The target is an Xcc1710-like domain-containing protein from Gammaproteobacteria. Its binding site combines one face of a helix with nearby strands and loops, and the binder is a nanobody.

Target sequence: MKLHAEKGSGNYIQSATRDAVLISGTSYTLPVIVSVDRIITGWAPRPIADLKLDDFQMALDLAPEVILLGTGTLHRFASNRLVTTIMSRGVGFEVMANDAACRTYNVLAAEDRRVVAALLLGP

Starting nanobody: QVQLQESGGGLVQAGGSLRLSCAASGSDFDLVAMGWYRQAPGKQRELVAHSLLSWGTKYADSVKGRFTISRDNAKNTVYLQMNSLKPEDTAVYYCNALVALPDYSSGDYWGQGTQVTVSS

Predicted starting complex, target first:
């Protein structure tokens, strides 16, 4: 499997800290949804313990093959119900700390995969 | 650096089974995808199967229903269960891994290959 960045002009995540995510030269200090052609600000999800399917409607509207939920600086768990509900829609759903989520997003985006990263901030 | 080690190849009669393993080792990487490619003499290397994260799986049409890829993320290991083997499955099988690196770049790594020979 080989990366070809032939069209590397899409959104690219450069760093993630507790307080911000740097995407294509712009710093975002609130939870954010990113795909190669969209950045959605104003995503106001419930706290991770209370996340439900409708918190992901904006991400799902981007028609992803997979959603990466970034849980901030520490890995936190999403409920099994949420995971199974999203996956029943035929969409992959992976939960990981933001550093891993952002790095994974970059790899998948460079492979021309329809990936969406939904990034929370904080610890 | 990431290193891949294949095992499980060998000689088998047609209709038989083999299980290939590939373990990824190294420092500080996140495993995004692992998969198997094969190359028969005189042919180009072709995808056999790959596993993307914990959910994405793709197979070559020639192996669907006979081969199963599975993944043990705790061991950074991918397996290829090969059933109902045919002489045309004879090839060198290569493990491939796509990884995310700490500097937000990616790495594409290959194993040395393991021979699978299916006798008629």
């Amino acid at each position: 499997m080989k990366l070809h960045a032939e069209k590397g002009s899409g959104n690219y995540i450069q760093s993630a800290t507790r307080d911000a995510v740097l995407i294509s030269g712009t710093s975002y200090t609130l939870p954010v949804i990113v795909s190669v052609d969209r950045i959605i600000t104003g995503w106001a999800p419930r706290p991770i313990a209370d996340l439900k399917l409708d918190d992901f409607q904006m991400a799902l509207d981007l028609a992803p093959e997979v959603i990466l939920l970034g849980t901030g600086t520490l890995h936190r768990f999403a409920s099994n119900r949420l995971v199974t509900t999203i996956m029943s829609r035929g969409v992959g759903f992976e939960v990981m700390a933001n550093d891993a989520a952002c790095r994974t997003y970059n790899v998948l985006a460079a492979e021309d995969r329809r990936v969406v990263a939904a990034l929370l901030l904080g610890p | 650096q990431v290193q891949l080690q294949e095992s499980g190849g060998g000689l088998v009669q047609a209709g038989g089974s083999l299980r290939l393993s590939c373990a990824a080792s190294g420092s500080d990487f996140d495993l995004v995808a692992m998969g198997w490619y094969r190359q028969a003499p005189g042919k180009q290397r072709e995808l056999v199967a790959h596993s993307l994260l914990s959910w994405g799986t793709k197979y070559a049409d020639s192996v669907k229903g006979r081969f199963t890829i599975s993944r043990d993320n705790a061991k950074n290991t991918v397996y290829l269960q090969m059933n109902s083997l045919k002489p045309e499955d004879t090839a060198v099988y290569y493990c491939n891994a796509l990884v995310a690196l700490p500097d937000y770049s990616s790495g594409d790594y290959w194993g040395q290959g393991t021979q699978v020979t299916v006798s008629s």

The helical part of the site runs from target Asp99 to Glu111. Numbering is sequential along each chain, not by an antibody scheme. All structures and binding effects here are computed rather than measured. Each mutant is made from the running best, initially the starting nanobody.

## Mutant 1: H50Y

With H50Y, interaction with the target is predicted to be essentially unaffected. His50, in the binder's CDR2, has no stable contact, whereas the longer tyrosine reaches target Arg113 with a hydrogen bond. That bond brings no evident benefit, so histidine stays.

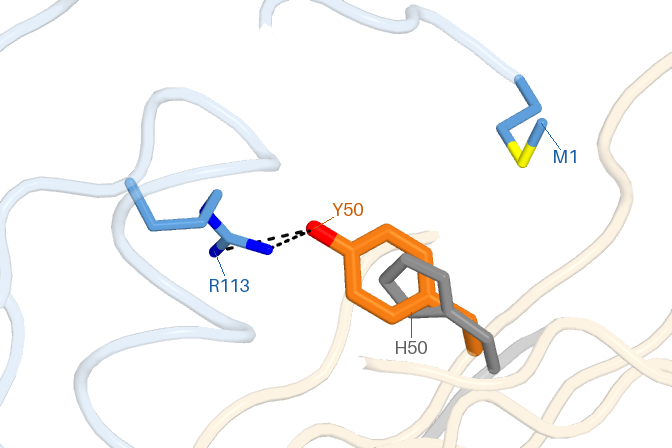
H50Y with target Met1 and Arg113, showing the old side chain in gray, the new one in orange and target residues in blue. These views use one predicted model apiece and draw its polar contacts as dashes; a bond that most other predictions lack is treated as absent in the text.

## Mutant 2: L52D

Benchmarked against the running best, L52D ranks far lower for predicted binding. Leu52 in CDR2 rests against target Leu108, and with aspartate the nanobody cannot be placed reliably. Burying a charge against a hydrophobic side chain is probably costly. Leucine stays.

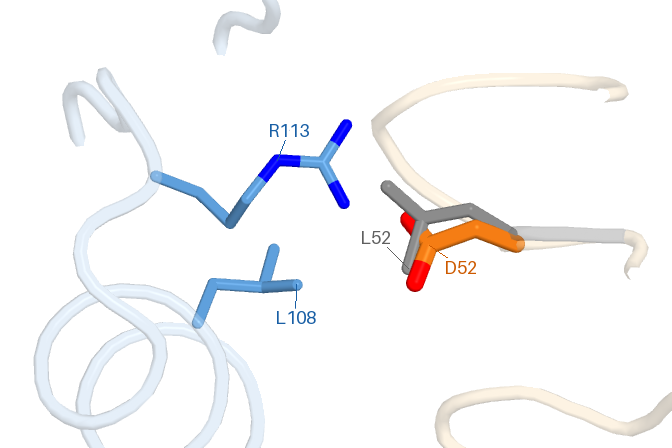
L52D laid onto the earlier design's pose, with target Leu108 and Arg113.

## Mutant 3: L52D+Y104F

Set against the running best, L52D+Y104F shows inferior modelled binding and is dropped. Tyr104 in CDR3 lies against target Ile13, Gln14, Ser15, Cys102 and Arg103, hydrogen bonding to Asp99 and the Ala16 backbone. Phenylalanine keeps the ring but lacks the hydroxyl. The setback is smaller than with L52D alone, but the pose is too uncertain to say why.

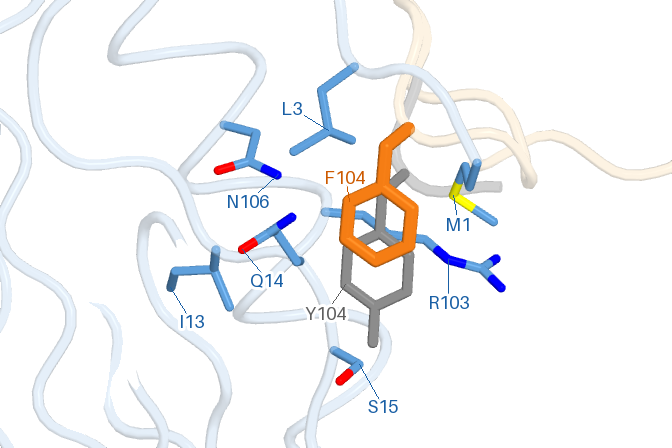
Y104F with target residues including Ile13, Gln14, Ser15 and Arg103.

## Mutant 4: W55F

Under W55F, binding is expected to stay about the same. Trp55 in CDR2 covers target Glu65, Val66, Gly92 and Glu94, while phenylalanine touches only Val66 and Gly92. A smaller aromatic ring seems sufficient for this patch, but offers no gain, and tryptophan is retained.

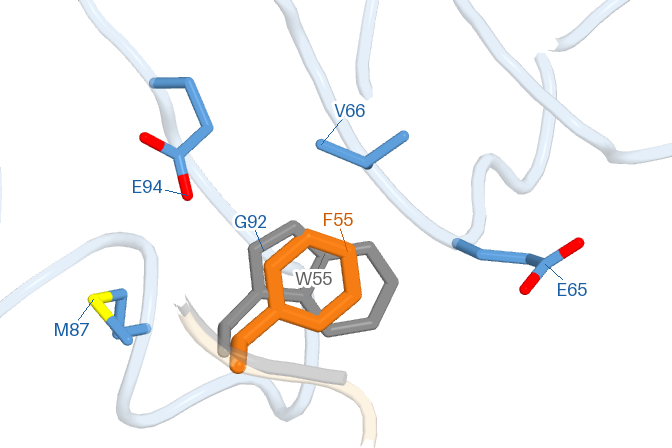
W55F with target Glu65, Val66, Met87, Gly92 and Glu94.

## Mutant 5: L98R+S106P

Compared with the running best, L98R+S106P ranks higher for predicted binding. Both positions are in CDR3. Leu98 touches target Leu3, Val107 and Glu111; arginine concentrates on Glu111, adding a salt bridge. Binder Ser106 contacts target Val107, and proline extends this to Ala110, perhaps also stiffening the loop. This comparison cannot divide the credit, and both replacements enter the running best.

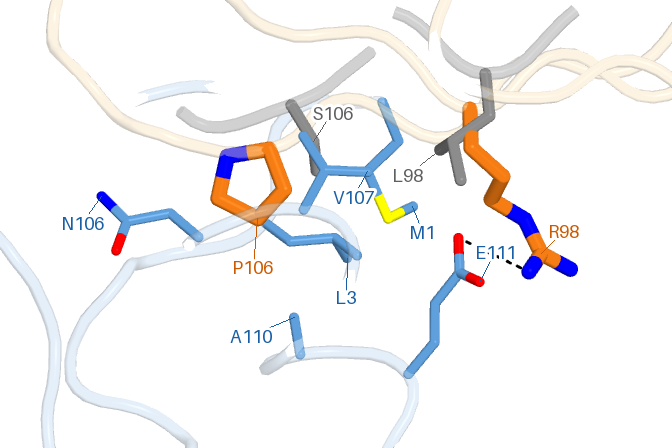
L98R+S106P with target residues including Leu3, Val107, Ala110 and Glu111.

## Mutant 6: W55R+Y104L

Next to the new running best, W55R+Y104L has far inferior computed binding and is discarded. In the running best, binder Trp55 hydrogen bonds to target Glu94, and binder Tyr104 adds a backbone hydrogen bond to target Asn106. The mutant has no dependable pose. Losing aromatic packing at both sites is a plausible cause.

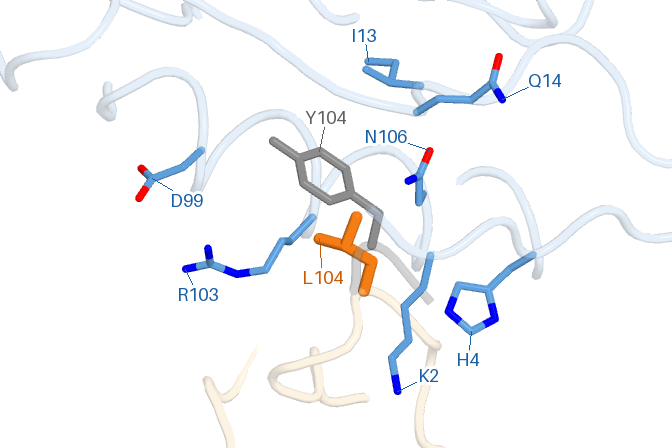
Y104L with target residues including Ile13, Gln14, Asp99 and Arg103.

## Mutant 7: S54M+Y104H

With S54M+Y104H, interaction is predicted to be strongly disfavoured. Ser54 in CDR2 hydrogen bonds to target Glu94 through both backbone and side chain. Methionine lacks that hydroxyl, and histidine offers a smaller, more polar ring than binder Tyr104. Either could hurt, but the binding mode is unresolved, and neither is kept.

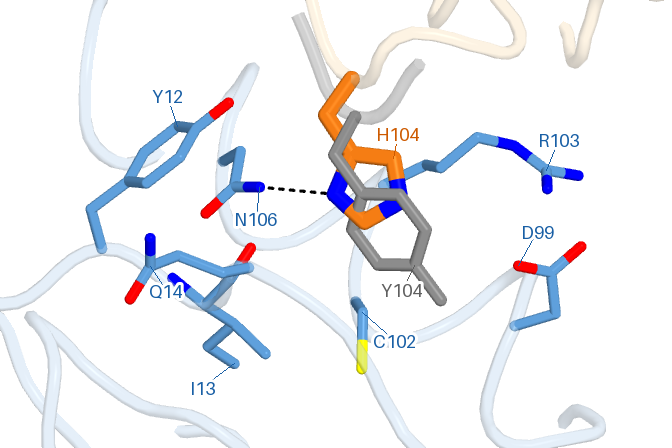
Y104H with target residues including Ile13, Asp99, Cys102 and Arg103.

## Mutant 8: Y104V

Benchmarked against the running best, Y104V ranks far lower for modelled binding and is set aside. Here the loss belongs to binder position 104 alone. No trustworthy pose emerges, but a short, branched valine probably cannot span the space between the target's Gln14 strand and its helix.

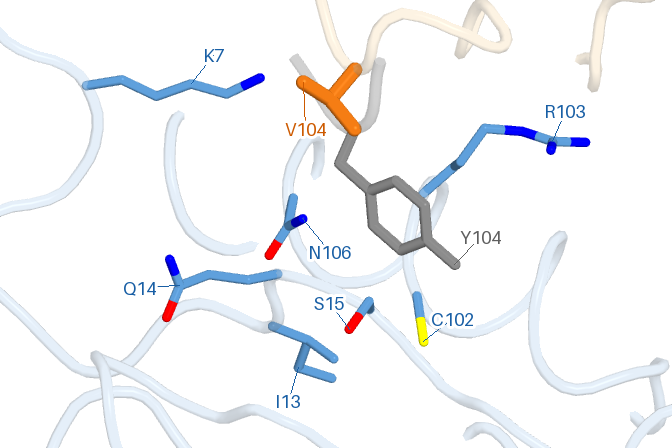
Y104V with target residues including Ile13, Gln14, Ser15 and Cys102.

## Mutant 9: Y104L

Y104L is set against the running best, and its predicted binding is far inferior. Leucine is larger than valine but still lacks tyrosine's flat ring and hydroxyl, and placement is again uncertain. Tyrosine stays. This replacement could by itself account for mutant 6, leaving the effect of W55R unknown.

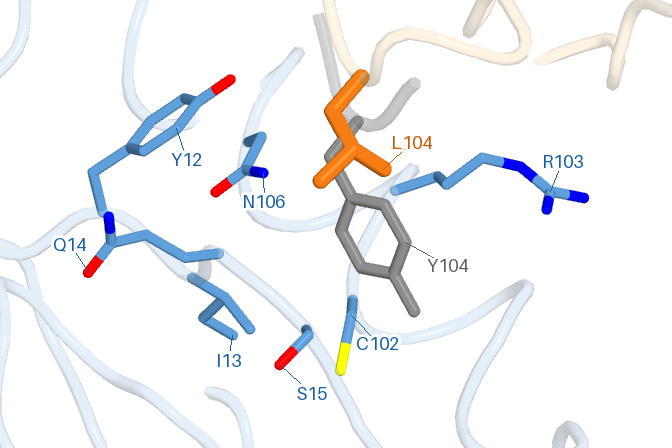
Y104L with target residues including Gln14, Ser15, Cys102 and Arg103.

## Mutant 10: P106S

Under the reversion P106S, interaction is expected to be disfavoured. Serine still touches target Val107 and gains a backbone-to-backbone hydrogen bond with target Leu3, but loses Ala110. Because binder Arg98 is unchanged, this isolates a contribution from proline, plausibly through packing or loop rigidity. Proline remains.

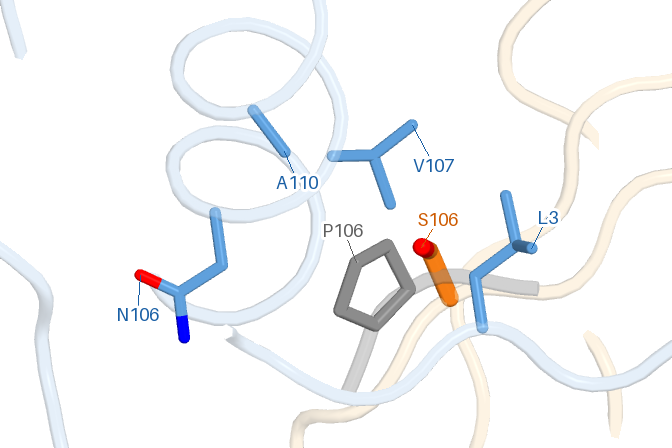
P106S with target Leu3, Asn106, Val107 and Ala110.

## Mutant 11: Y109D

Relative to the running best, Y109D ranks lower for computed binding. Tyr109 in CDR3 leans on target Met1, while aspartate finds no lasting partner. A small carboxylate is probably a poor substitute for a ring beside methionine, and tyrosine is kept.

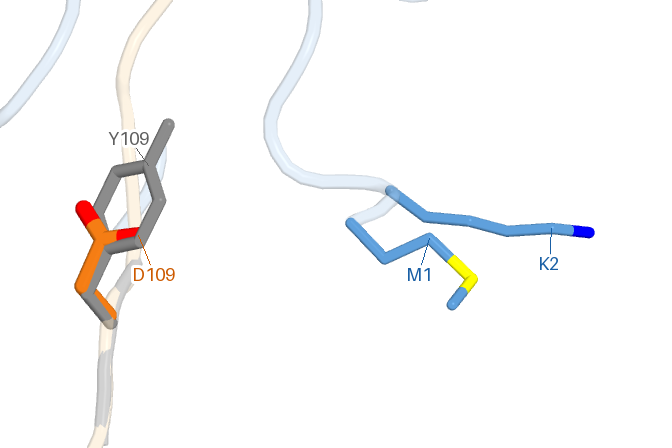
Y109D with target Met1 and Lys2.

## Mutant 12: A100G

Set against the running best, A100G shows superior predicted binding and is carried forward. The binder's Ala100, in CDR3, contacts target Arg103 and makes a backbone hydrogen bond to it; glycine only grazes target Arg103 and Val107.

In CDR1, Asp28 gains a salt bridge to target Arg103, and Asp30 meets the target's Ala100, though it also nears the like-charged Asp99. Meanwhile binder Tyr104 loses its bond to target Ala16, and binder Pro106 its contact with target Ala110. Glycine may let the loops settle differently around Arg103, although these mixed changes give no simple explanation.

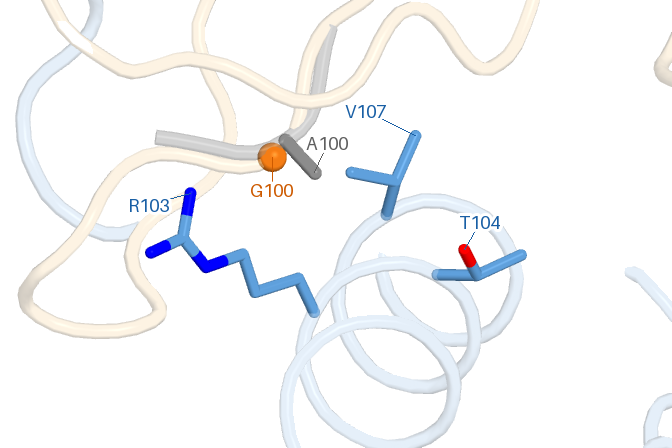
A100G with target Arg103, Thr104 and Val107.

## Mutant 13: L52M+Y104W

With L52M+Y104W, modelled interaction is strongly disfavoured, and the pair is dropped. Methionine keeps target Leu108 and adds Arg113. Tryptophan occupies tyrosine's site, also touching target Ala16 and Asp99, but loses the hydrogen bond to Asp99. Binder Pro106 regains target Ala110, while binder Asp30 and Leu53 lose packing against target Arg103 and Thr104, respectively. Extra bulk may shift the interface, though neither replacement can be blamed alone.

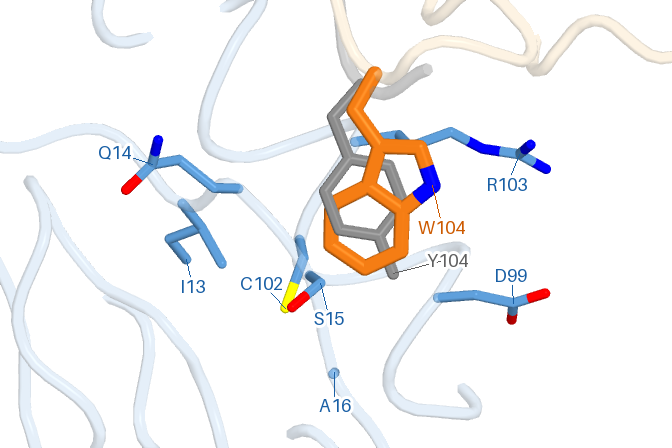
Y104W with target residues including Gln14, Ala16, Asp99 and Arg103.

## Mutant 14: V99W

Benchmarked against the running best, V99W ranks far lower for predicted binding. Either residue at this CDR3 position merely brushes target Val107. Binder Tyr104 recovers its bond to target Ala16 but loses Ile13, and binder Asp30 no longer lies near target Asp99 or packs against Arg103. The cost looks indirect, perhaps because the large ring reshapes the loop. Valine stays.

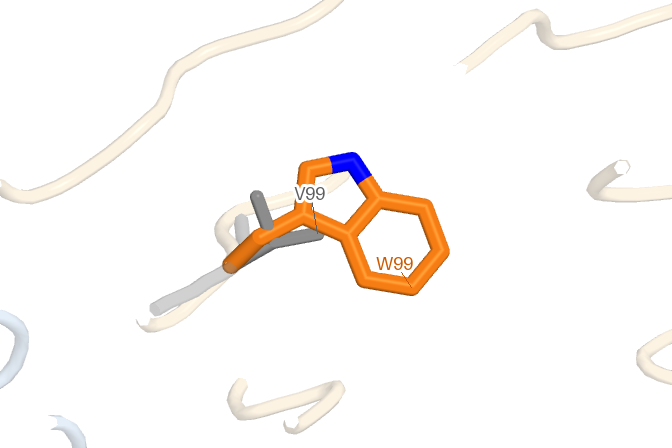
V99W, with no target residue close enough to be drawn.

## Mutant 15: L101Q

L101Q is set against the running best, and its computed binding is practically indistinguishable. Leu101 in CDR3 hardly meets target Arg103, whereas glutamine hydrogen bonds to it through the backbone. Binder Tyr104 regains its bond to target Ala16, but binder Asp30 loses packing against target Arg103. These changes may cancel, and leucine is retained.

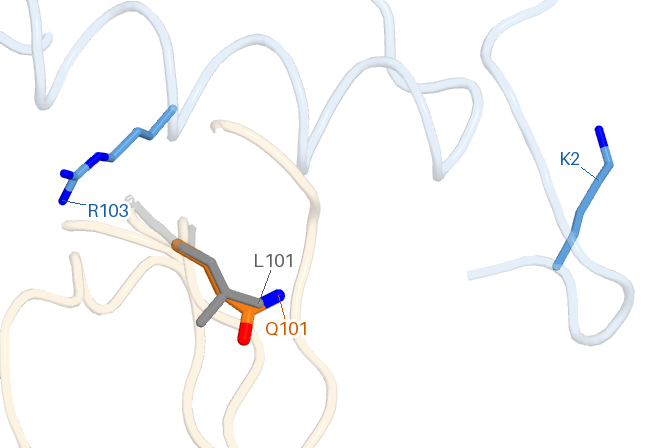
L101Q with target Lys2 and Arg103.

## What the target wants

The best design overall is L98R+A100G+S106P. It ranks far above the start for predicted binding, with a confidently modelled interface.

Final nanobody: QVQLQESGGGLVQAGGSLRLSCAASGSDFDLVAMGWYRQAPGKQRELVAHSLLSWGTKYADSVKGRFTISRDNAKNTVYLQMNSLKPEDTAVYYCNARVGLPDYSPGDYWGQGTQVTVSS

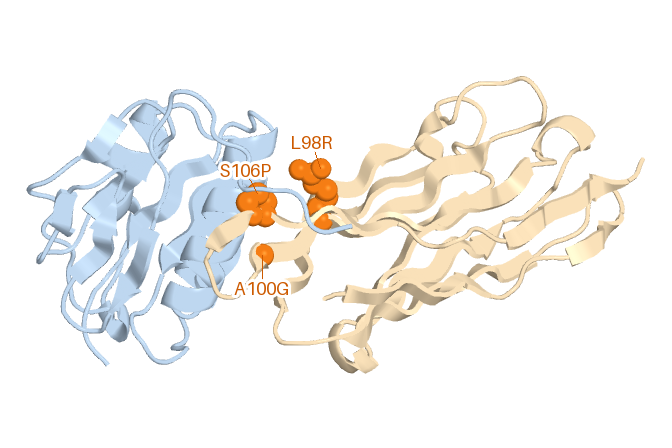
The final complex, with the target in pale blue, the binder in pale orange and side chains that differ from the start as orange spheres.

The predictions favour tyrosine at binder position 104, with its ring between strand and helix and a hydrogen bond to target Asp99. Elsewhere in CDR3, they favour glycine at 100, proline at 106 against target Val107, and tyrosine over aspartate at 109. Arginine at 98 complements target Glu111, although its separate benefit is unestablished.

In the favoured design, binder Asp28 and Asp30 pair with target Arg103, while hydrophobic Val32, Leu52 and Leu53 cover the target helix around Thr104, Val107 and Leu108. Binder Ser54 hydrogen bonds to target Glu94, and either tryptophan or phenylalanine serves at binder position 55.

The predictions argue against aspartate at binder position 52, valine or leucine at 104, and tryptophan at 99, as well as the pairs S54M+Y104H and L52M+Y104W. An added hydrogen bond or wider contact is not enough by itself: a replacement appears to help only when the surrounding loops also fit the target.